Redesigning a Helical Minibinder Against a Haloarchaeal NUDIX Hydrolase

The target is a NUDIX hydrolase from Halobacteriales; the sequence shown may be one domain of it. Enzymes of this family typically cleave nucleoside diphosphates linked to another group.

Target sequence: MSHSIWTPSPSGSTASRQRCRDGFHVRRGVKALVTTSDGSVLLIRERHADGTPFWTLPGGGVQHGESATGALEREVAEELQCTCVPGAARTAFPYVHCSRHRTASVYVVYDCALLTRPRPNGAHGVTAARWASPESLPSGTLPQVRAVVSEHVA

The binder is a small protein of four helices.

Starting binder sequence: PTDEELEKELLANESPEVHAELRLILKVIFKYFPGDEEFKEDLGEFIEFLKENPELSDNQKIDAFFDFLSEAVSEKLERDQ

Backbone model:
Amino acid sequence: MSHSIWTPSPSGSTASRQRCRDGFHVRRGVKALVTTSDGSVLLIRERHADGTPFWTLPGGGVQHGESATGALEREVAEELQCTCVPGAARTAFPYVHCSRHRTASVYVVYDCALLTRPRPNGAHGVTAARWASPESLPSGTLPQVRAVVSEHVA
Amino acid sequence: PTDEELEKELLANESPEVHAELRLILKVIFKYFPGDEEFKEDLGEFIEFLKENPELSDNQKIDAFFDFLSEAVSEKLERDQ
Repeated sequence: MSHSIWTPSPSGSTASRQRCRDGFHVRRGVKALVTTSDGSVLLIRERHADGTPFWTLPGGGVQHGESATGALEREVAEELQCTCVPGAARTAFPYVHCSRHRTASVYVVYDCALLTRPRPNGAHGVTAARWASPESLPSGTLPQVRAVVSEHVA
Repeated sequence: PTDEELEKELLANESPEVHAELRLILKVIFKYFPGDEEFKEDLGEFIEFLKENPELSDNQKIDAFFDFLSEAVSEKLERDQ
């Protein structure tokens, strides 16, 4: 990487196929680690582009200019129709997107407490929500999410 | 420089909130650039960019870091072809 070409740029606004062809995009993301006092963790079910279901943590991409905590609040509201209080950052993991051309996210995982009851929002791609025991996570839970739960909940 | 030395330098003079997020991101990223001297050199240049632009907000710094990461990953993939 040339030291003279690096500058901030207006990312996330391009729909151009030129950007998709020429480079790999690393996306800023956040995930909520919501736990109960008895050690259950909140998972949501989504679908890959081919329709295959998978379980992950609530969360998503951070919009340009948005804070990490602002993104968590927005994502939890969109995906689970509830409010939350974000806490401390715990860990991070990468995820390569099958549905996005040459895109990976680095998700920072935050402790998060819910203030209201979560309700999965199908309009935002969430087909189910479940409180899961770390010892018996559902089939189809992303390997990266299994690692987070194993290291930070159990 | 070691990964730990670059991390320390990146986090120097940054707020506690930026520290927490960047530290975690770097631990992920260093796993995907093991022994990559070009990446270390480029990270050093990014660190100098931050020092030269102290007026950037926390969000602007992290957005810029992701632009840097996108470039670094793209170049590594080209090198590894």

The site on the target combines several surfaces. One is a loop near the start of the chain, with Ile5, Trp6 and Pro8. Another is the strand from His25 to Arg28, with Phe24 just before it. Beside these lie strand residues Arg90 to Pro94 and Val106 to Tyr110, and the loop around Gly65. The site is therefore partly greasy and partly positive, and it offers backbone groups for hydrogen bonds. Binder helices 2, 3 and 4 face it.

Structures and outcomes alike are computed: each verdict on binding is drawn from how the interface looks in a predicted structure, not from a measurement. Each trial alters the incumbent, the best design so far, and replaces it only if the prediction improves.

Trial 1. The swaps on the starting design are p.Leu24Tyr in helix 2, p.Phe49Tyr in helix 3 and p.Phe66Glu in helix 4. Together they are predicted to impair binding, so the incumbent stays. Tyr24 keeps Leu24's contacts with target Ala89, Arg90 and Thr91, and adds Val108 and a hydrogen bond to the Arg90 backbone. Tyr49 still lies on Trp6 and Pro8. Phe66, however, covers Val26, Arg27, Arg28 and Val106, while Glu66 loses both valines. A charged side chain probably suits that greasy patch poorly.

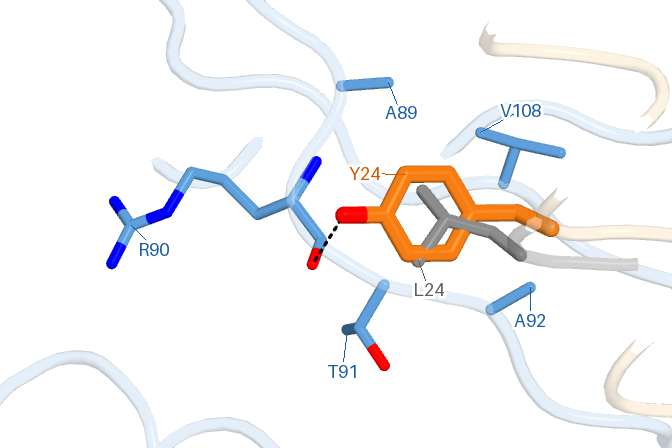
Close-up of p.Leu24Tyr, with the old side chain gray, the new one orange, and target residues Ala89, Arg90, Thr91, Ala92 and Val108 blue. Only one of the repeated predictions is pictured each time, with dashes for its possible hydrogen bonds; the discussion ignores those that don't recur across predictions.

Trial 2. Here p.Ile25Leu in helix 2 joins p.Asn59Val and p.Phe65Val in helix 4. The set is predicted to impair binding, and the starting design remains the incumbent. Ile25 rests on target Val106 and Val108; Leu25 keeps only Val106. Asn59 hydrogen-bonds to the Gly65 backbone and touches Ser67, and Val59 retains just the packing on Gly65. Position 65 has no steady target contact either way. Thinner greasy contact at position 25 may be part of the cost, but the trial cannot separate the swaps.

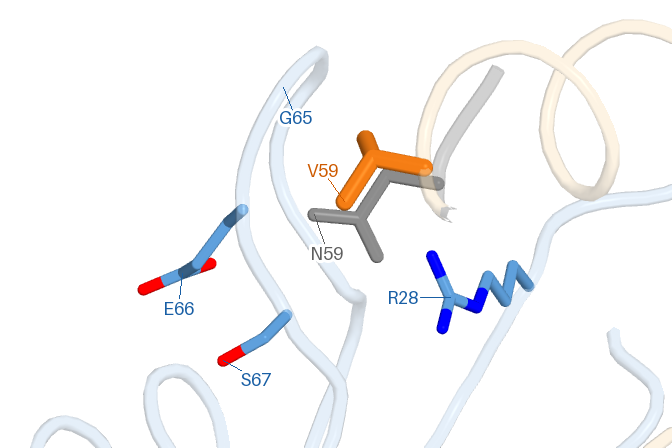
Close-up of p.Asn59Val with target residues Arg28, Gly65, Glu66 and Ser67.

Trial 3. Three swaps are combined: p.Leu24Ile, p.Phe49Ile and p.Phe66Tyr. Binding is predicted to be greatly impaired, and the incumbent is unchanged. Ile24 holds all of Leu24's contacts and adds target Ala92. Ile49 exchanges Pro8 for Ile5 while staying on Trp6, and Tyr66 loses only Val106. The binder also shifts, and the unaltered Asn59 gives up its packing and hydrogen bond at Gly65. That displacement may matter more than any single local contact, though what causes it is unclear.

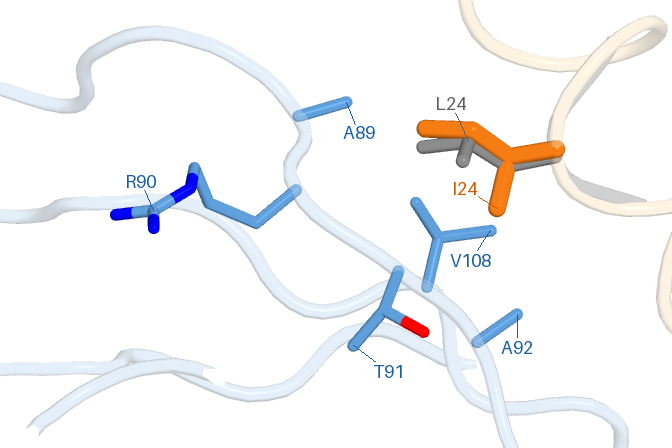
Close-up of p.Leu24Ile with target residues Ala89, Arg90, Thr91, Ala92 and Val108.

Trial 4. The swaps are p.Glu21Lys in helix 2, p.Glu45Gln in helix 3 and p.Glu75Asp in helix 4. The prediction is a large impairment of binding, so the starting design is kept. Glu21 forms a salt bridge with target Arg28; Lys21 instead brings a second positive charge close to it, and repulsion is a likely contributor. Gln45 loses Glu45's packing on His3, while position 75 has little contact before or after. The binder shifts, and new contacts at Ile5, Ser4 and Arg28 do not rescue the result.

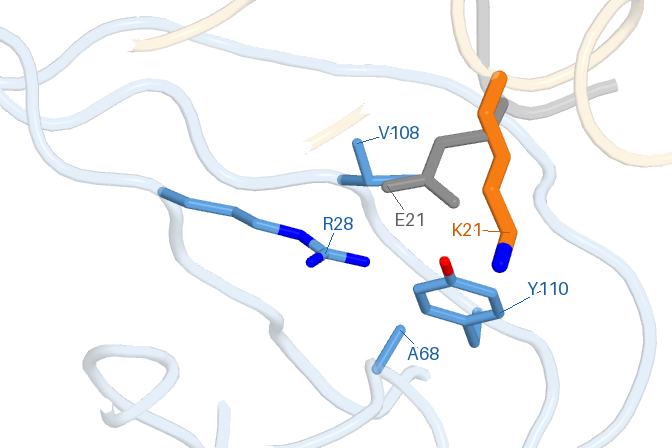
Close-up of p.Glu21Lys with target residues Arg28, Ala68, Val108 and Tyr110.

Trial 5. This trial brings together p.Glu38Arg and p.Phe49Lys in helix 3 with p.Phe66Gly in helix 4. They are predicted to impair binding greatly, and the incumbent holds. Lys49 has no steady contact where Phe49 covered target Trp6 and Pro8. Gly66 leaves only a trace of contact with Val26. As the binder shifts, Phe46 also comes away from Trp6. Glycine has no side chain to fill Phe66's place, which probably contributes; position 38 has little target contact in either form.

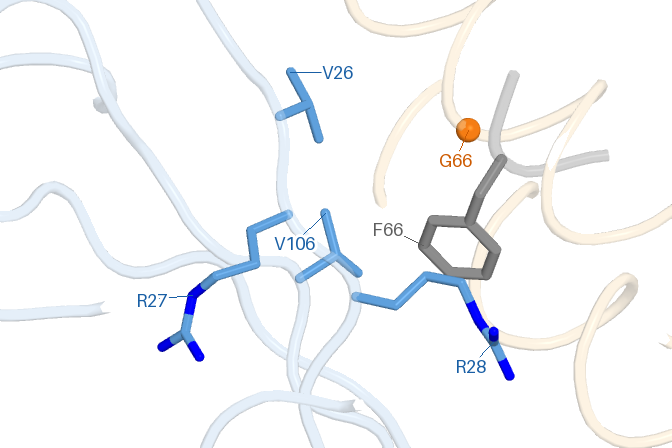
Close-up of p.Phe66Gly with target residues Val26, Arg27, Arg28 and Val106.

Trial 6. Helix 3 receives p.Glu45Asp and p.Phe46Leu, and helix 4 receives p.Phe68Trp. The combination is predicted to impair binding, leaving the starting design as the incumbent. Asp45 makes only weak contacts along target residues His3 to Trp6, where Glu45 packs on His3. Leu46 and Trp68 both remain against Trp6, as the phenylalanines do. The contacts therefore explain little of the drop.

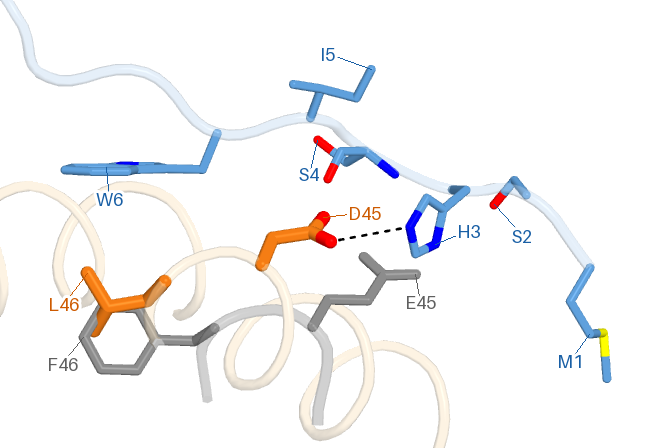
Close-up of p.Glu45Asp and p.Phe46Leu with target residues Met1, Ser2, His3, Ser4, Ile5 and Trp6.

Trial 7. All three swaps lie in helix 4: p.Asn59Val, p.Asp63Glu and p.Ala64Asn. They are predicted to improve binding, and this design becomes the incumbent. Val59 loses Asn59's hydrogen bond but packs on target Gly65, Glu66 and Ser67. Glu63 keeps the hydrogen bond to the Gly65 backbone, though not Asp63's salt bridge with Arg28. Asn64 packs on Trp6, which Ala64 only grazes. The larger side chain at 64 may help, but the gain belongs to the set.

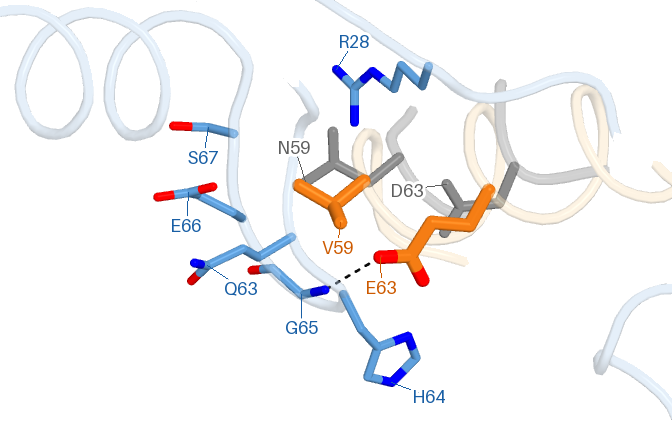
Close-up of p.Asn59Val and p.Asp63Glu with target residues Arg28, Gln63, His64, Gly65, Glu66 and Ser67.

Trial 8. Built on the new incumbent, this trial has p.Ala20Tyr, p.Glu21Gln and p.Ile25Thr in helix 2, plus p.Phe66Asp in helix 4. It is predicted to impair binding greatly and is not carried forward. The model finds no reliable placement for the variant, so its new contacts cannot be read. At stake are Glu21's bonds with target Arg28 and Tyr110, Ile25's packing on Val106 and Val108, and Phe66's broad greasy contact. Placing polar or charged groups at 25 and 66 is a plausible source of trouble.

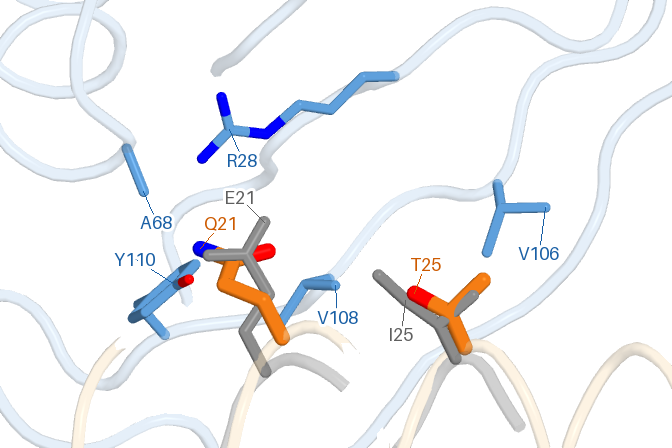
Close-up of p.Glu21Gln and p.Ile25Thr, the variant laid onto the earlier design's pose, with target residues Arg28, Ala68, Val106, Val108 and Tyr110.

Trial 9. The swaps are p.Glu21Gln and p.Val28Tyr in helix 2, with p.Glu78Asn in helix 4. Binding is predicted to be impaired, and the design from trial 7 stays. Gln21 still hydrogen-bonds with target Arg28, but the salt bridge and the bond to Tyr110 are gone. Tyr28 gains Phe93 and loses Val106, keeping Ala92 and Pro94. Asn78 adds only a faint touch at Arg102. Losing the negative charge opposite Arg28 is a likely cost, although Tyr28 could also contribute.

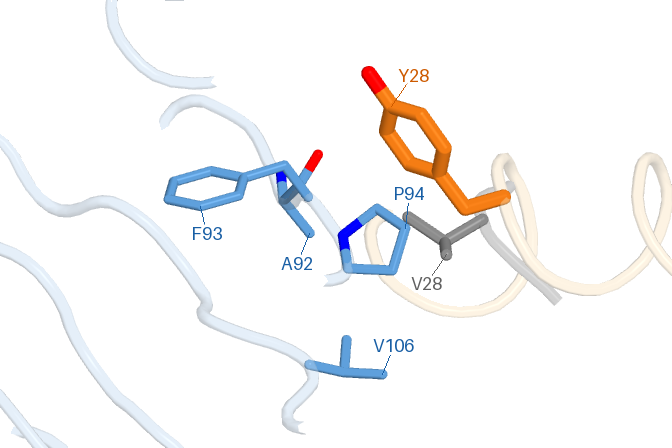
Close-up of p.Val28Tyr with target residues Ala92, Phe93, Pro94 and Val106.

Trial 10. Helix 3 takes p.Asp42Leu and p.Phe49Asn, while helix 4 takes p.Ser70Tyr. Predicted binding is about the same, so the incumbent is retained. Leu42 and Asn49 lose their predecessors' contacts with target Ile5, Trp6 and Pro8. Tyr70 gives up Ser70's hydrogen bond to the Val26 backbone but packs on Gly23, Phe24 and His25. Elsewhere, Glu78 gains a salt bridge with Arg21, as Glu71 and Glu75 leave Ile5. Gains and losses may roughly cancel.

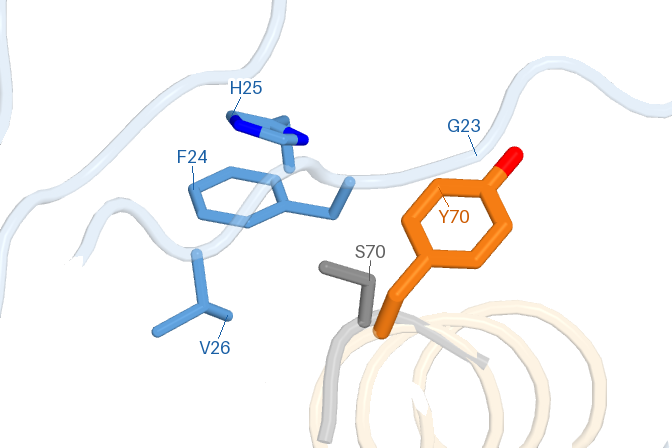
Close-up of p.Ser70Tyr with target residues Gly23, Phe24, His25 and Val26.

Trial 11. This set contains p.Asp42Asn, p.Phe66Leu and, once more, p.Ser70Tyr. It is predicted to impair binding greatly, and the incumbent does not change. No dependable placement emerges, so the new contacts stay unknown. Tyr70 was tolerated in the previous trial's company, so it does not by itself account for this result. Leu66 lacks the aromatic ring that lies across target Val26, Arg27, Arg28 and Val106, a possible factor, but Asn42 is not ruled out.

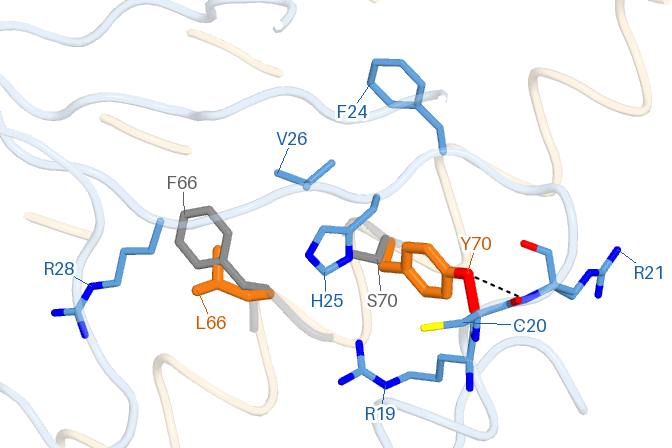
Close-up of p.Ser70Tyr and p.Phe66Leu with target residues Arg19, Cys20, Arg21, Phe24, His25, Val26 and Arg28.

Trial 12. The swaps are p.Asn13Gly and p.Pro34Lys in loops, p.Ile29Met in helix 2 and p.Ser74Thr in helix 4. Together they are predicted to improve binding, and the result becomes the incumbent. Thr74 preserves Ser74's hydrogen bond to the target Phe24 backbone and its packing on Gly23, and adds Arg21. Its extra methyl group may help. The other three positions have little or no target contact. A shift also lets Asn64 hydrogen-bond to the Trp6 backbone and Gln60 pack on His3, so credit remains shared.

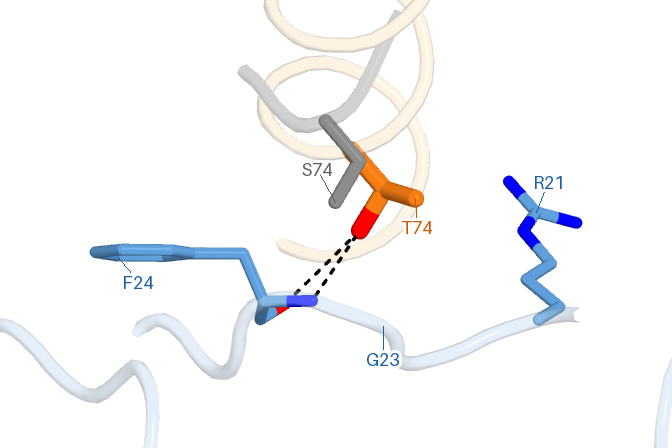
Close-up of p.Ser74Thr with target residues Arg21, Gly23 and Phe24.

Trial 13. On that incumbent come p.Leu24Val, p.Glu63Asp and p.Phe66Met. They are predicted to impair binding, and the trial 12 design stays. Val24 trades target Ala89 and Arg90 for Ala92 and Val108. Asp63 loses the hydrogen bonds to His64 and the Gly65 backbone, and Met66 loses Arg27. Unaltered Gln60, Asn64 and Leu69 also drop packing contacts. This broad thinning along helix 4 probably matters, but no one swap can be blamed.

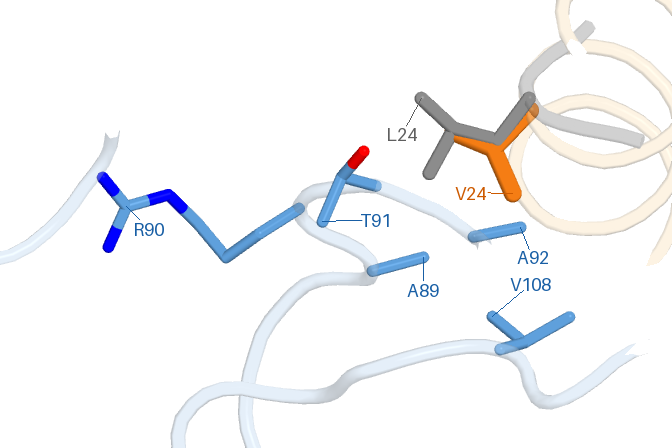
Close-up of p.Leu24Val with target residues Ala89, Arg90, Thr91, Ala92 and Val108.

Trial 14. Helix 4 changes at three places: p.Asn64Ala, p.Thr74Ser and p.Leu77Lys. Binding is predicted to be greatly impaired, so the incumbent is kept. The binder adopts a different placement. Ala64 loses Asn64's hydrogen bonds to the target Ser4 and Trp6 backbones, and Ser74 has no steady contact. Lys77 leaves Phe24 for Arg19 and Cys20. Putting a positive side chain beside Arg19 is a plausible penalty, though the three effects are not separated.

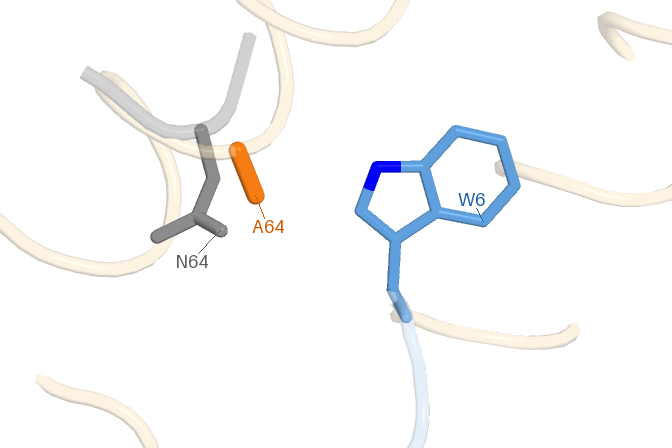
Close-up of p.Asn64Ala, the old binder laid onto the new pose, with target residue Trp6.

Trial 15. The swaps are p.Glu4Ala in helix 1, p.Glu38Gln in helix 3 and p.Glu75Lys in helix 4. Predicted binding is about the same, and the trial 12 design remains the incumbent. Positions 4 and 38 have no steady target contact before or after, and Glu75 only grazes Pro8 and Arg21. A shift costs Phe49's packing on Ile5, Gln60's on His3 and one Asn64 hydrogen bond. Why those losses do not lower the prediction is not clear from the contacts.

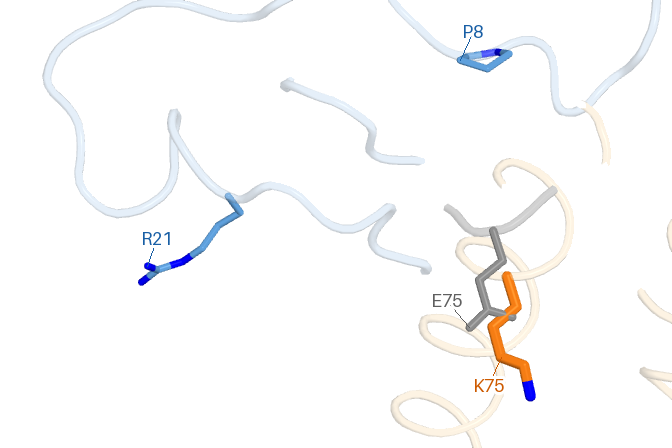
Close-up of p.Glu75Lys with target residues Pro8 and Arg21.

Trial 16. This set joins p.Ala20Lys in helix 2, p.Phe46Gln and p.Phe49Gln in helix 3, and p.Phe68Asp in helix 4. It is predicted to impair binding greatly, and the incumbent stands. Lys20 gains packing on target Ala89, but all three phenylalanines lose their contact with Trp6. Asn64 comes away from Trp6 too. Polar and charged side chains are likely poor replacements for this shared aromatic contact.

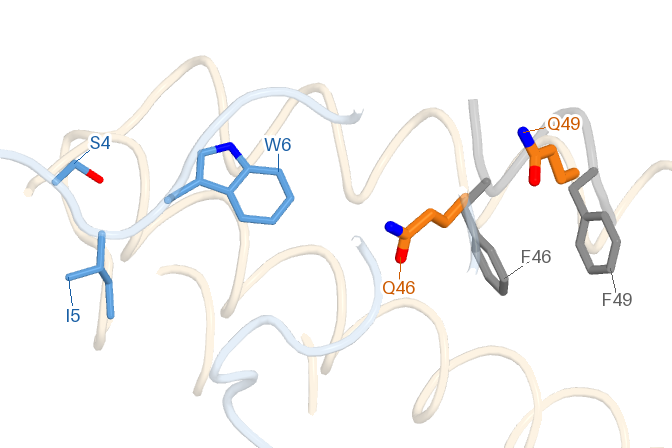
Close-up of p.Phe49Gln and p.Phe46Gln with target residues Ser4, Ile5 and Trp6.

The best design overall is the one from trial 12, predicted to improve binding over the starting design. Whether it binds in reality is unknown.

Final binder sequence: PTDEELEKELLAGESPEVHAELRLILKVMFKYFKGDEEFKEDLGEFIEFLKENPELSDVQKIENFFDFLSEAVTEKLERDQ

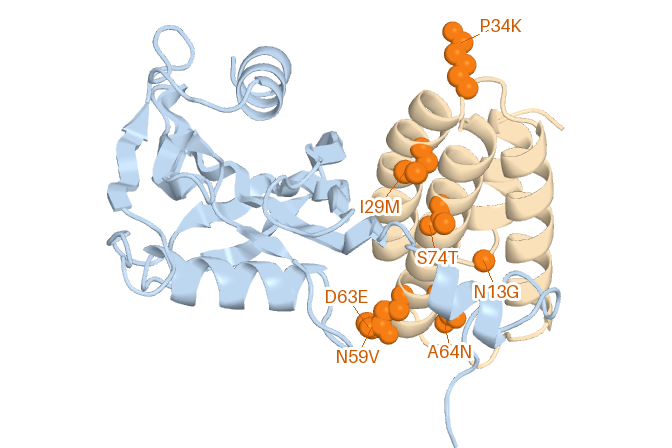
The whole final complex, with the target pale blue, the binder pale orange, and the side chains that differ from the start shown as orange spheres.

What this target wants from a binder, as far as the predictions go, is a greasy core framed by well-placed polar groups. Around target Trp6, they favor phenylalanine at 46, 49 and 68, with Asn64 alongside. Losing all three rings together coincides with a large impairment, yet Asn49 is tolerated in one combination, so position 49 is not strictly essential. Over Val26, Arg28 and Val106, Phe66 is the safest choice: every set replacing it does worse, although none isolates it.

On helix 2, the predictions favor apolar side chains at 24, 25 and 28, and a negative one at 21 to face Arg28. Avoid a positive charge at 21. Leu24 and Val28 are best kept, but the evidence comes from mixed sets.

Along helix 4, Val59, Glu63 and Asn64 arrive together in an improvement, as does Thr74 in a later one. Val59 also appears in a losing set, so its value depends on its company. Small hydroxyl side chains at 70 and 74 can bond to the target backbone, though Tyr70 is tolerated once. Leu77 suits Phe24, and lysine there is a risk near Arg19. Positions with little target contact, such as 4 and 38, offer more freedom, but any swap still needs checking for a shift of the whole binder.